Our target is the large ribosomal subunit protein uL23 from the Microgenomates group, and our binder is a 72-residue minibinder.

Target sequence: METSQILTRPIISEKSLNQAALGWYTFAVATQARKPEIKKAVEETFGVKVLAVKTMIVKGKKRRVGRRQRLITTSPWKKALVKLPTEQKIDLFEVKK

Starting binder, our first template: HEAAERAARMRALYREAQREMDRLFERMIRLVERRAREGDDDDEEFREAQRRFRELMRRLLEERAEILREQQ

The predicted pose of the binder on its target:
Amino acid sequence: METSQILTRPIISEKSLNQAALGWYTFAVATQARKPEIKKAVEETFGVKVLAVKTMIVKGKKRRVGRRQRLITTSPWKKALVKLPTEQKIDLFEVKK
Amino acid sequence: HEAAERAARMRALYREAQREMDRLFERMIRLVERRAREGDDDDEEFREAQRRFRELMRRLLEERAEILREQQ
Repeated sequence: METSQILTRPIISEKSLNQAALGWYTFAVATQARKPEIKKAVEETFGVKVLAVKTMIVKGKKRRVGRRQRLITTSPWKKALVKLPTEQKIDLFEVKK
Repeated sequence: HEAAERAARMRALYREAQREMDRLFERMIRLVERRAREGDDDDEEFREAQRRFRELMRRLLEERAEILREQQ
């Protein structure tokens, strides 16, 4: 799979920035993407080494739509947390104090 | 209240940063795909996009830190 088919976008939130301080960086990824594919895609896109990848499925929400209030479930999506080595923390999300 | 105002400023900061990051990331991905098809043509354009991504993140963290310091 190509990088554009794997990485959807970086996630910017208070939680993701807190995790970045611990060396974990957050991305939305394709639901079919596997950890080795995610690792390669991040390394290619950012020119960094990746130590570990964690993935999880974020469940869809049930919503009522239309006049009949039919119940539908929004699509689930996959989140990836990517661990970078300490010596590379500066390159992506760290600010020197 | 000042705490509510800071929280609103933080949310606005993250929303704007997410929009800027999404645009830049889309450009980076297009360049990665072009590189894969055509070899390493325009590597300087790709490296510049990577530098801008890092600079945008650095700015985001600095602005966040400034808002947090105003709590004093």

The structures and the binding effects you'll hear about all come from computation; none has been measured.

In the first round, four mutations go in together: M10->I, Y14->N, F25->Y and L60->N. The first three sit on the binder's helix 1, the last on helix 2. M10 only grazes the target's E14. Y14 lies against the target's I12, S13, E14 and L17 and hydrogen-bonds to E14. F25 covers L7, T8, R9, P10 and F46, and L60 rests on I12 and L17. The modelled interaction gets much weaker, so the template stays. The model finds no reliable placement for this variant, so there are no new contacts to read. A likely factor is the pair of asparagines, polar side chains where larger, greasier ones had been, but the round can't separate the four.

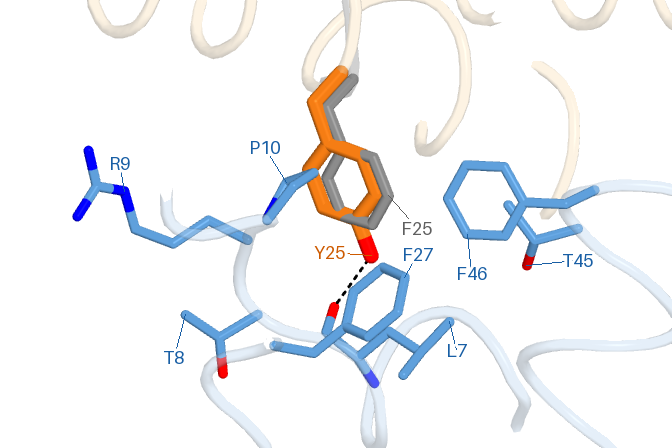
F25->Y in close-up, with the old side chain gray, the new one orange, and the target's L7, T8, R9, P10, F27, T45 and F46 blue. Only one of the repeated predictions is pictured each time, with dashes for its possible hydrogen bonds; the text counts only contacts that most of the models share.

Round two brings Q18->N and M28->I on helix 1, and Q50->Y on helix 2. Q18's side chain hydrogen-bonds to the backbone of the target's P10 and I12. M28 sits against F46, and Q50 hydrogen-bonds to the backbone of T45. Predicted affinity falls, and the template is unchanged. N18 keeps its bond to I12 but loses the one to P10; I28 still meets F46; Y50 now lies on F46 and V48 without its bond to T45. Asparagine is shorter than glutamine, which probably explains the lost reach at 18. A new salt bridge from the binder's R54 to the target's D91 doesn't rescue the round.

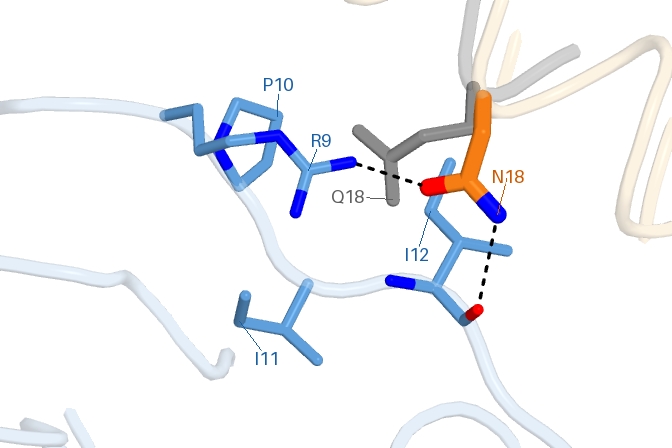
Q18->N beside the target's R9, P10, I11 and I12.

Next come F25->Q, I29->E and E62->G. F25 is the aromatic we've met, spread over the target's strand residues T8 to P10 and their neighbours. I29, one helical turn along, touches the target's S4. E62, on helix 2, has no lasting contact. This set is predicted to impair binding badly, and we keep the template. Again the model offers no trustworthy interface. The plausible reason is that two greasy side chains facing the target have become polar, one of them charged, though E62->G came along too.

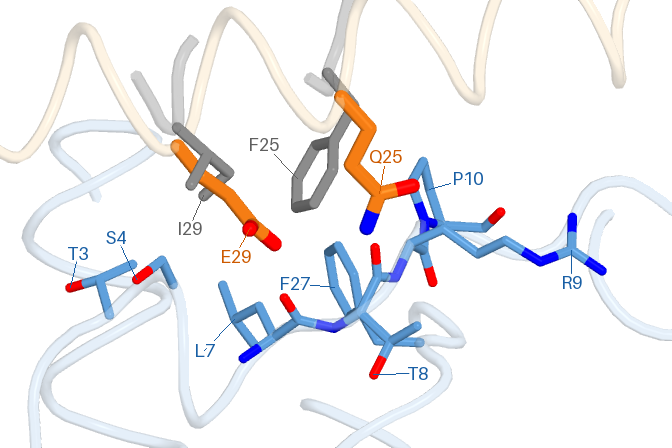
F25->Q and I29->E, laid onto the earlier design's pose, with the target's T3, S4, L7, T8, R9, P10 and F27.

In round four the mutations are Y14->L, I29->L and F53->Y. Y14 still has its packing and its hydrogen bond to the target's E14; I29 still touches S4; F53, on helix 2, meets P10, F46 and L92. The modelled interaction gets far stronger, and all three mutations enter the template. L14 keeps S13, E14 and L17 but gives up I12 and the hydrogen bond. L29 adds L7 to S4. Y53 holds P10 and F46 and lets go of L92. Nearby, the binder's R64 trades its salt bridge with the target's E14 for packing on N18. L29's extra greasy contact may help, but these contacts don't account for so large a gain.

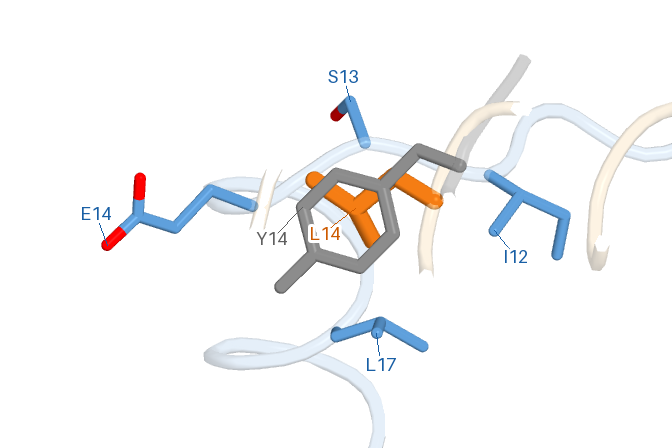
Y14->L beside the target's I12, S13, E14 and L17.

From this new template, round five tries A17->Y, Q50->D and R58->H. A17 just brushes the target's I12. Q50 hydrogen-bonds to the backbone of T45 and now also lies on F46. R58 touches nothing steadily. The result is predicted to be weaker binding, and the template holds. Y17 finds no stable partner, H58 only skims F93, and D50 loses the hydrogen bond, keeping a slight touch on F46. Aspartate's shorter side chain probably can't do glutamine's job here, even though the binder's R35 gains a bond to the backbone of E44.

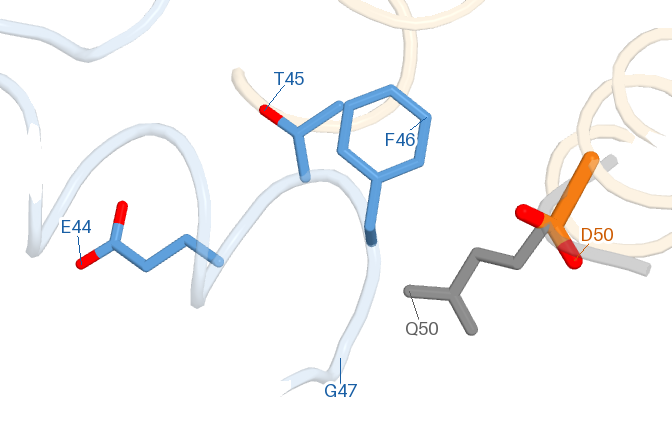
Q50->D beside the target's E44, T45, F46 and G47.

Round six combines L14->M, F25->L and F46->Y. L14 rests on the target's S13, E14 and L17. F25 reaches L7, T8, R9, P10, F27 and F46. The binder's own F46, on helix 2, packs against T45. Predicted affinity drops, so nothing is carried forward. M14 actually picks up I12, and Y46 gains hydrogen bonds to the backbone of E44 and T45. L25, though, keeps only R9, P10 and F46. The likely cost is there: leucine is smaller than phenylalanine and covers less of the target.

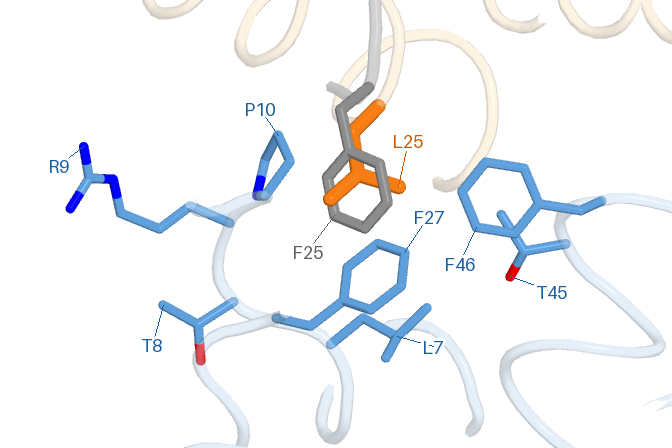
F25->L beside the target's L7, T8, R9, P10, F27, T45 and F46.

Now L29->M, F46->L, R58->E and R64->H. L29 touches the target's S4 and L7, the binder's F46 touches T45, and R58 is idle. R64, near the end of helix 2, lies on L17 and N18 and hydrogen-bonds to N18. Predicted binding is essentially level with the template, which stays as it is. M29 swaps L7 for T3 and T45 while keeping S4. L46 makes only light contact with E44 and T45, E58 lightly meets K89, and H64 covers E14 and L17 without N18. Methionine is still greasy, which may be why position 29 tolerates it.

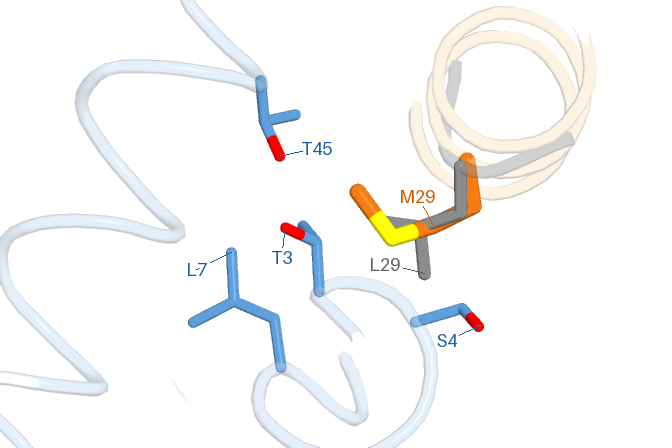
L29->M beside the target's T3, S4, L7 and T45.

Round eight repeats R58->E and R64->H and adds D22->T. D22, on helix 1, forms a salt bridge with the target's R9. The prediction again shows no real change, and the template remains. T22 cannot make that salt bridge and merely grazes R9 and P10. H64 is left with L17, while E58 again brushes K89. So losing the charge pair at 22 is survivable in this company, perhaps because the faint contact between E58 and the positive K89 offsets some of the loss.

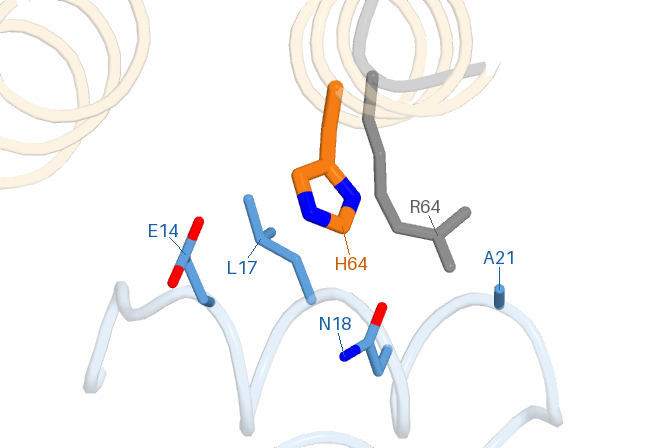
R64->H beside the target's E14, L17, N18 and A21.

Round nine has F25->Y, F46->L and R64->D. Position 25 is the broad aromatic contact, the binder's 46 is the small one on T45, and R64 holds the target's L17 and N18. The modelled interaction gets far weaker; the template stands. Y25 keeps L7, R9, P10 and F46, adds T45, and hydrogen-bonds to the backbone of L7. D64 keeps L17 but loses N18, L46 has only a faint touch on T45, V32 loses T3 and T45, and L60 loses I12. F46->L was tolerated earlier, so suspicion shifts to the other two. One candidate is D64, a negative charge in the neighbourhood of the target's E14.

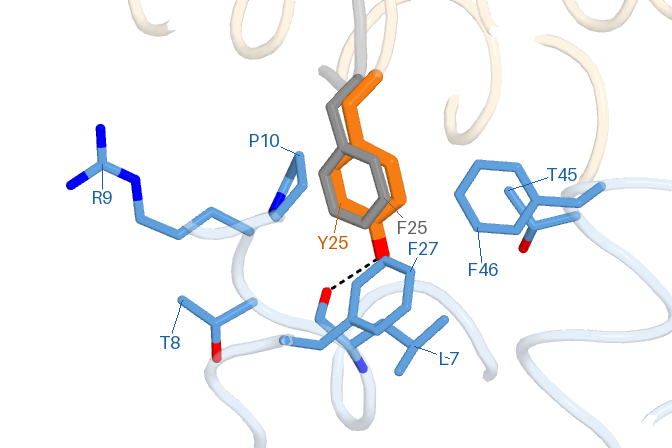
F25->Y beside the target's L7, T8, R9, P10, F27, T45 and F46.

Round ten sets D22->S, Q50->E and L60->N. They replace, in turn, the salt bridge to the target's R9, the hydrogen bond to T45's backbone with packing on F46, and the greasy contact with I12 and L17. This is predicted to impair binding severely, and the template is kept. The model gives no dependable pose. L60->N also appeared in the failed opening round, and a polar asparagine probably suits I12 and L17 poorly. Still, Q50->E could share the blame.

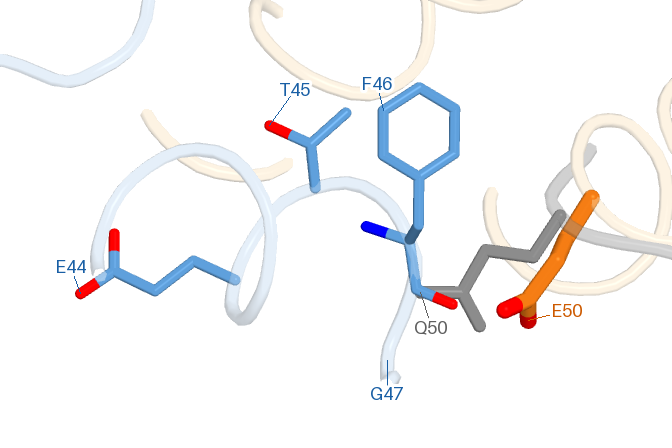
Q50->E, laid onto the earlier design's pose, beside the target's E44, T45, F46 and G47.

Round eleven is L14->E, Y53->F and R54->H. L14 packs by the target's S13, E14 and L17, Y53 by P10 and F46, and R54 makes a salt bridge with E94. Predicted affinity falls steeply, and we return to the template. The binder's new E14 hydrogen-bonds to the backbone of the target's E14, yet two negative side chains now sit close together, a likely penalty. F53 loses P10, H54 has only slight contact with K89 and I90, and L60 comes away from I12 and L17.

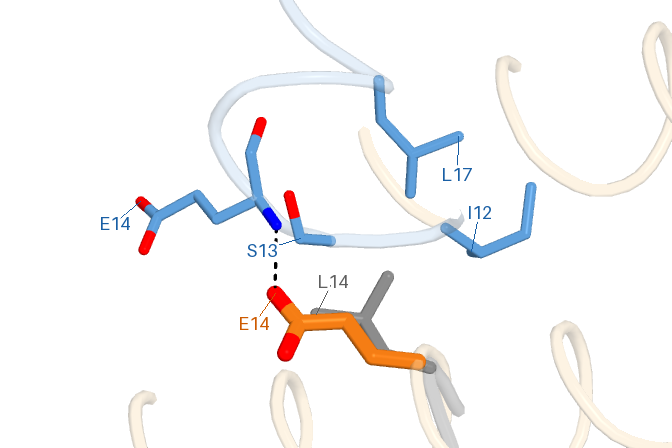
L14->E beside the target's I12, S13, E14 and L17.

Round twelve offers H1->P, L61->M and R64->F. H1 has no contact. L61, on helix 2, covers the target's L17 and A20, while R64 has L17 and N18 plus its hydrogen bond to N18. This combination is predicted to improve binding, and all three mutations join the template. M61 extends to A21. F64 lies on E14, L17 and N18, giving up the hydrogen bond. More greasy surface around L17 and the alanines is a reasonable explanation, shared between positions 61 and 64; P1 still touches nothing.

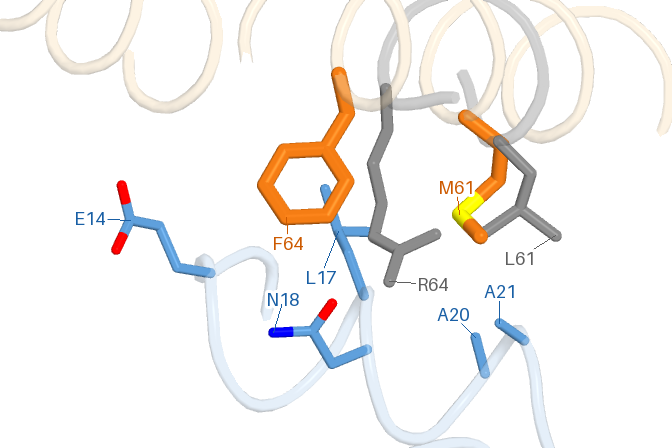
R64->F and L61->M beside the target's E14, L17, N18, A20 and A21.

On that template we test Q18->L, Y53->F and L60->M. Q18 supplies hydrogen bonds to the backbone of the target's P10 and I12, Y53 packs on P10 and F46, and L60 on I12 and L17. The modelled interaction becomes much weaker, and none of the three is kept. No credible interface emerges. Leucine's side chain can't form hydrogen bonds, so Q18->L is a natural suspect, but the other two aren't cleared.

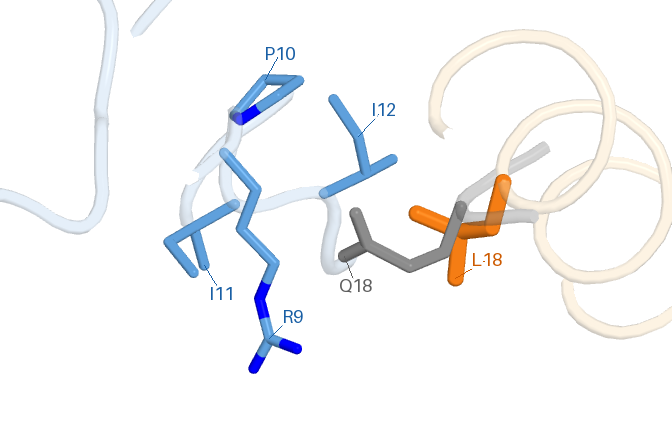
Q18->L beside the target's R9, P10, I11 and I12.

Round fourteen carries M21->Q, F46->W, E55->D and F64->Y. M21, on helix 1, lies on the target's I12; the binder's F46 on T45; F64 on E14, L17 and N18. E55 is out of contact. Binding is predicted to weaken, so the template survives. Q21 still touches I12, W46 adds G47 and a hydrogen bond to T45's backbone, and Y64 adds one to N18. Meanwhile V32 loses T45, and Q50's bond moves from T45 to F46. A polar glutamine against greasy I12 may cost something, but the contacts don't settle it.

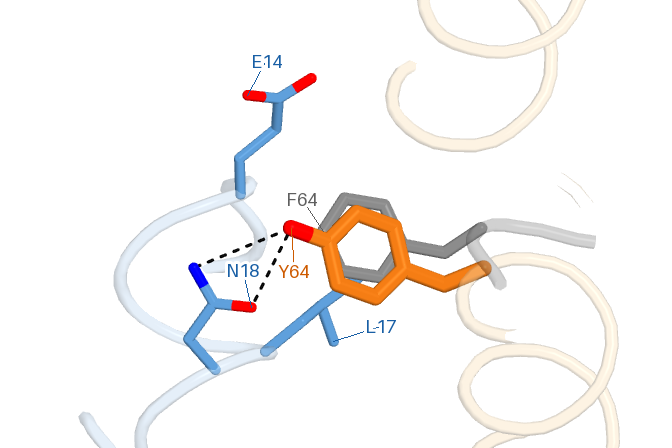
F64->Y beside the target's E14, L17 and N18.

Then R6->I, M21->L, I67->L and L68->Q. M21 sits on the target's I12 and L68 just grazes N18; R6 and I67 have no steady contact. The prediction improves, and all four mutations go into the template. L21 keeps I12, Q68 now hydrogen-bonds to N18, and M57 gains I12, while M61 loses L17. Q68's new polar contact is a plausible contributor, though no mutation is isolated.

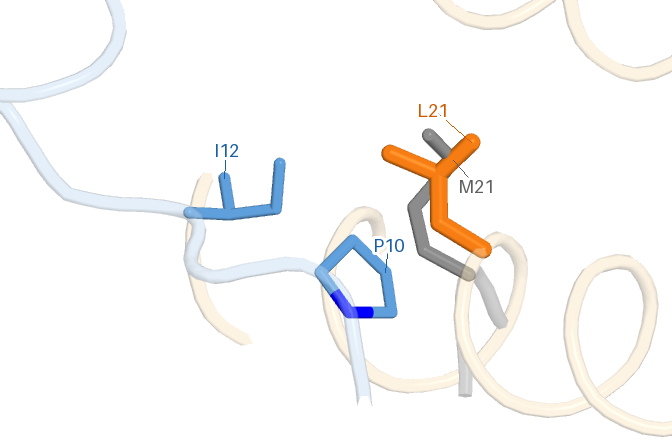
M21->L beside the target's P10 and I12.

Round sixteen takes L14->H, F25->H, V32->Y and F64->K. L14 rests on the target's S13 and E14, F25 on its wide patch from L7 to F46, V32 on T3 and T45, and F64 on E14, L17 and N18. The change is predicted to be strongly damaging, and the template stays. The pose can't be trusted, so no new contacts can be assigned. Three greasy contacts have become more polar at once, which probably matters, but the individual costs are hidden.

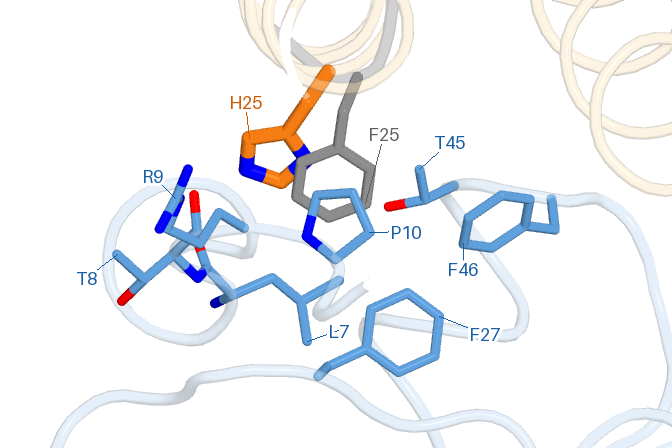
F25->H, laid onto the earlier design's pose, beside the target's L7, T8, R9, P10, F27, T45 and F46.

Round seventeen pairs D22->W with L29->Q and L60->M. D22 has its salt bridge to the target's R9, L29 its contacts with S4 and L7, and L60 its place on I12 and L17. Predicted affinity declines, and the template is retained. W22 packs on R9 without the salt bridge. Q29 keeps S4 and hydrogen-bonds to L7's backbone. M60 finds no lasting contact, and M57 also leaves I12. Losing that greasy cover over I12 and L17 is a likely part of the cost.

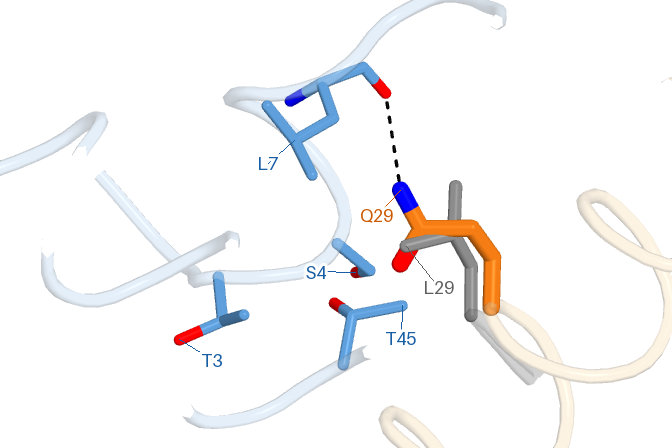
L29->Q beside the target's T3, S4, L7 and T45.

So the best design overall is the template from round fifteen, with predicted binding far stronger than the start's.

Best design: PEAAEIAARMRALLREAQRELDRLFERMLRLVERRAREGDDDDEEFREAQRRYRELMRRLMEEFAELQREQQ

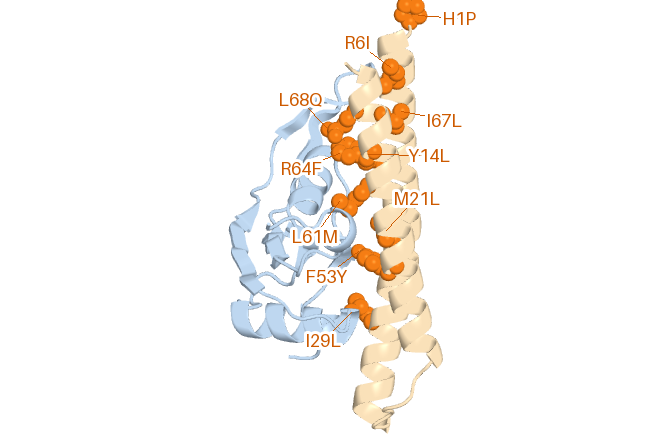
The whole final complex, target pale blue and binder pale orange, with side chains that differ from the start shown as orange spheres.

What does this target want from a binder? The predictions favor a greasy core with a few well-placed polar contacts. At 25, keep phenylalanine over the target's L7 to P10, F27 and F46: tyrosine, leucine, glutamine and histidine all appear only in losing rounds, though never alone. At 60, keep leucine on I12 and L17; asparagine and methionine both fare badly in company. Leucine serves well at 14 and 29, with methionine tolerated at 29, and the region around the target's L17, A20 and A21 accepts phenylalanine at 64 and methionine at 61.

For polar contacts, favor glutamine at 18 and 50, where it reaches the target's backbone; no replacement tried at either helps. D22 pairs with R9, but threonine there once cost nothing overall. Avoid polar side chains in the greasy core, and be wary of negative charge near the target's E14. Since mutations always arrived in groups, treat these as well-supported leanings rather than settled rules.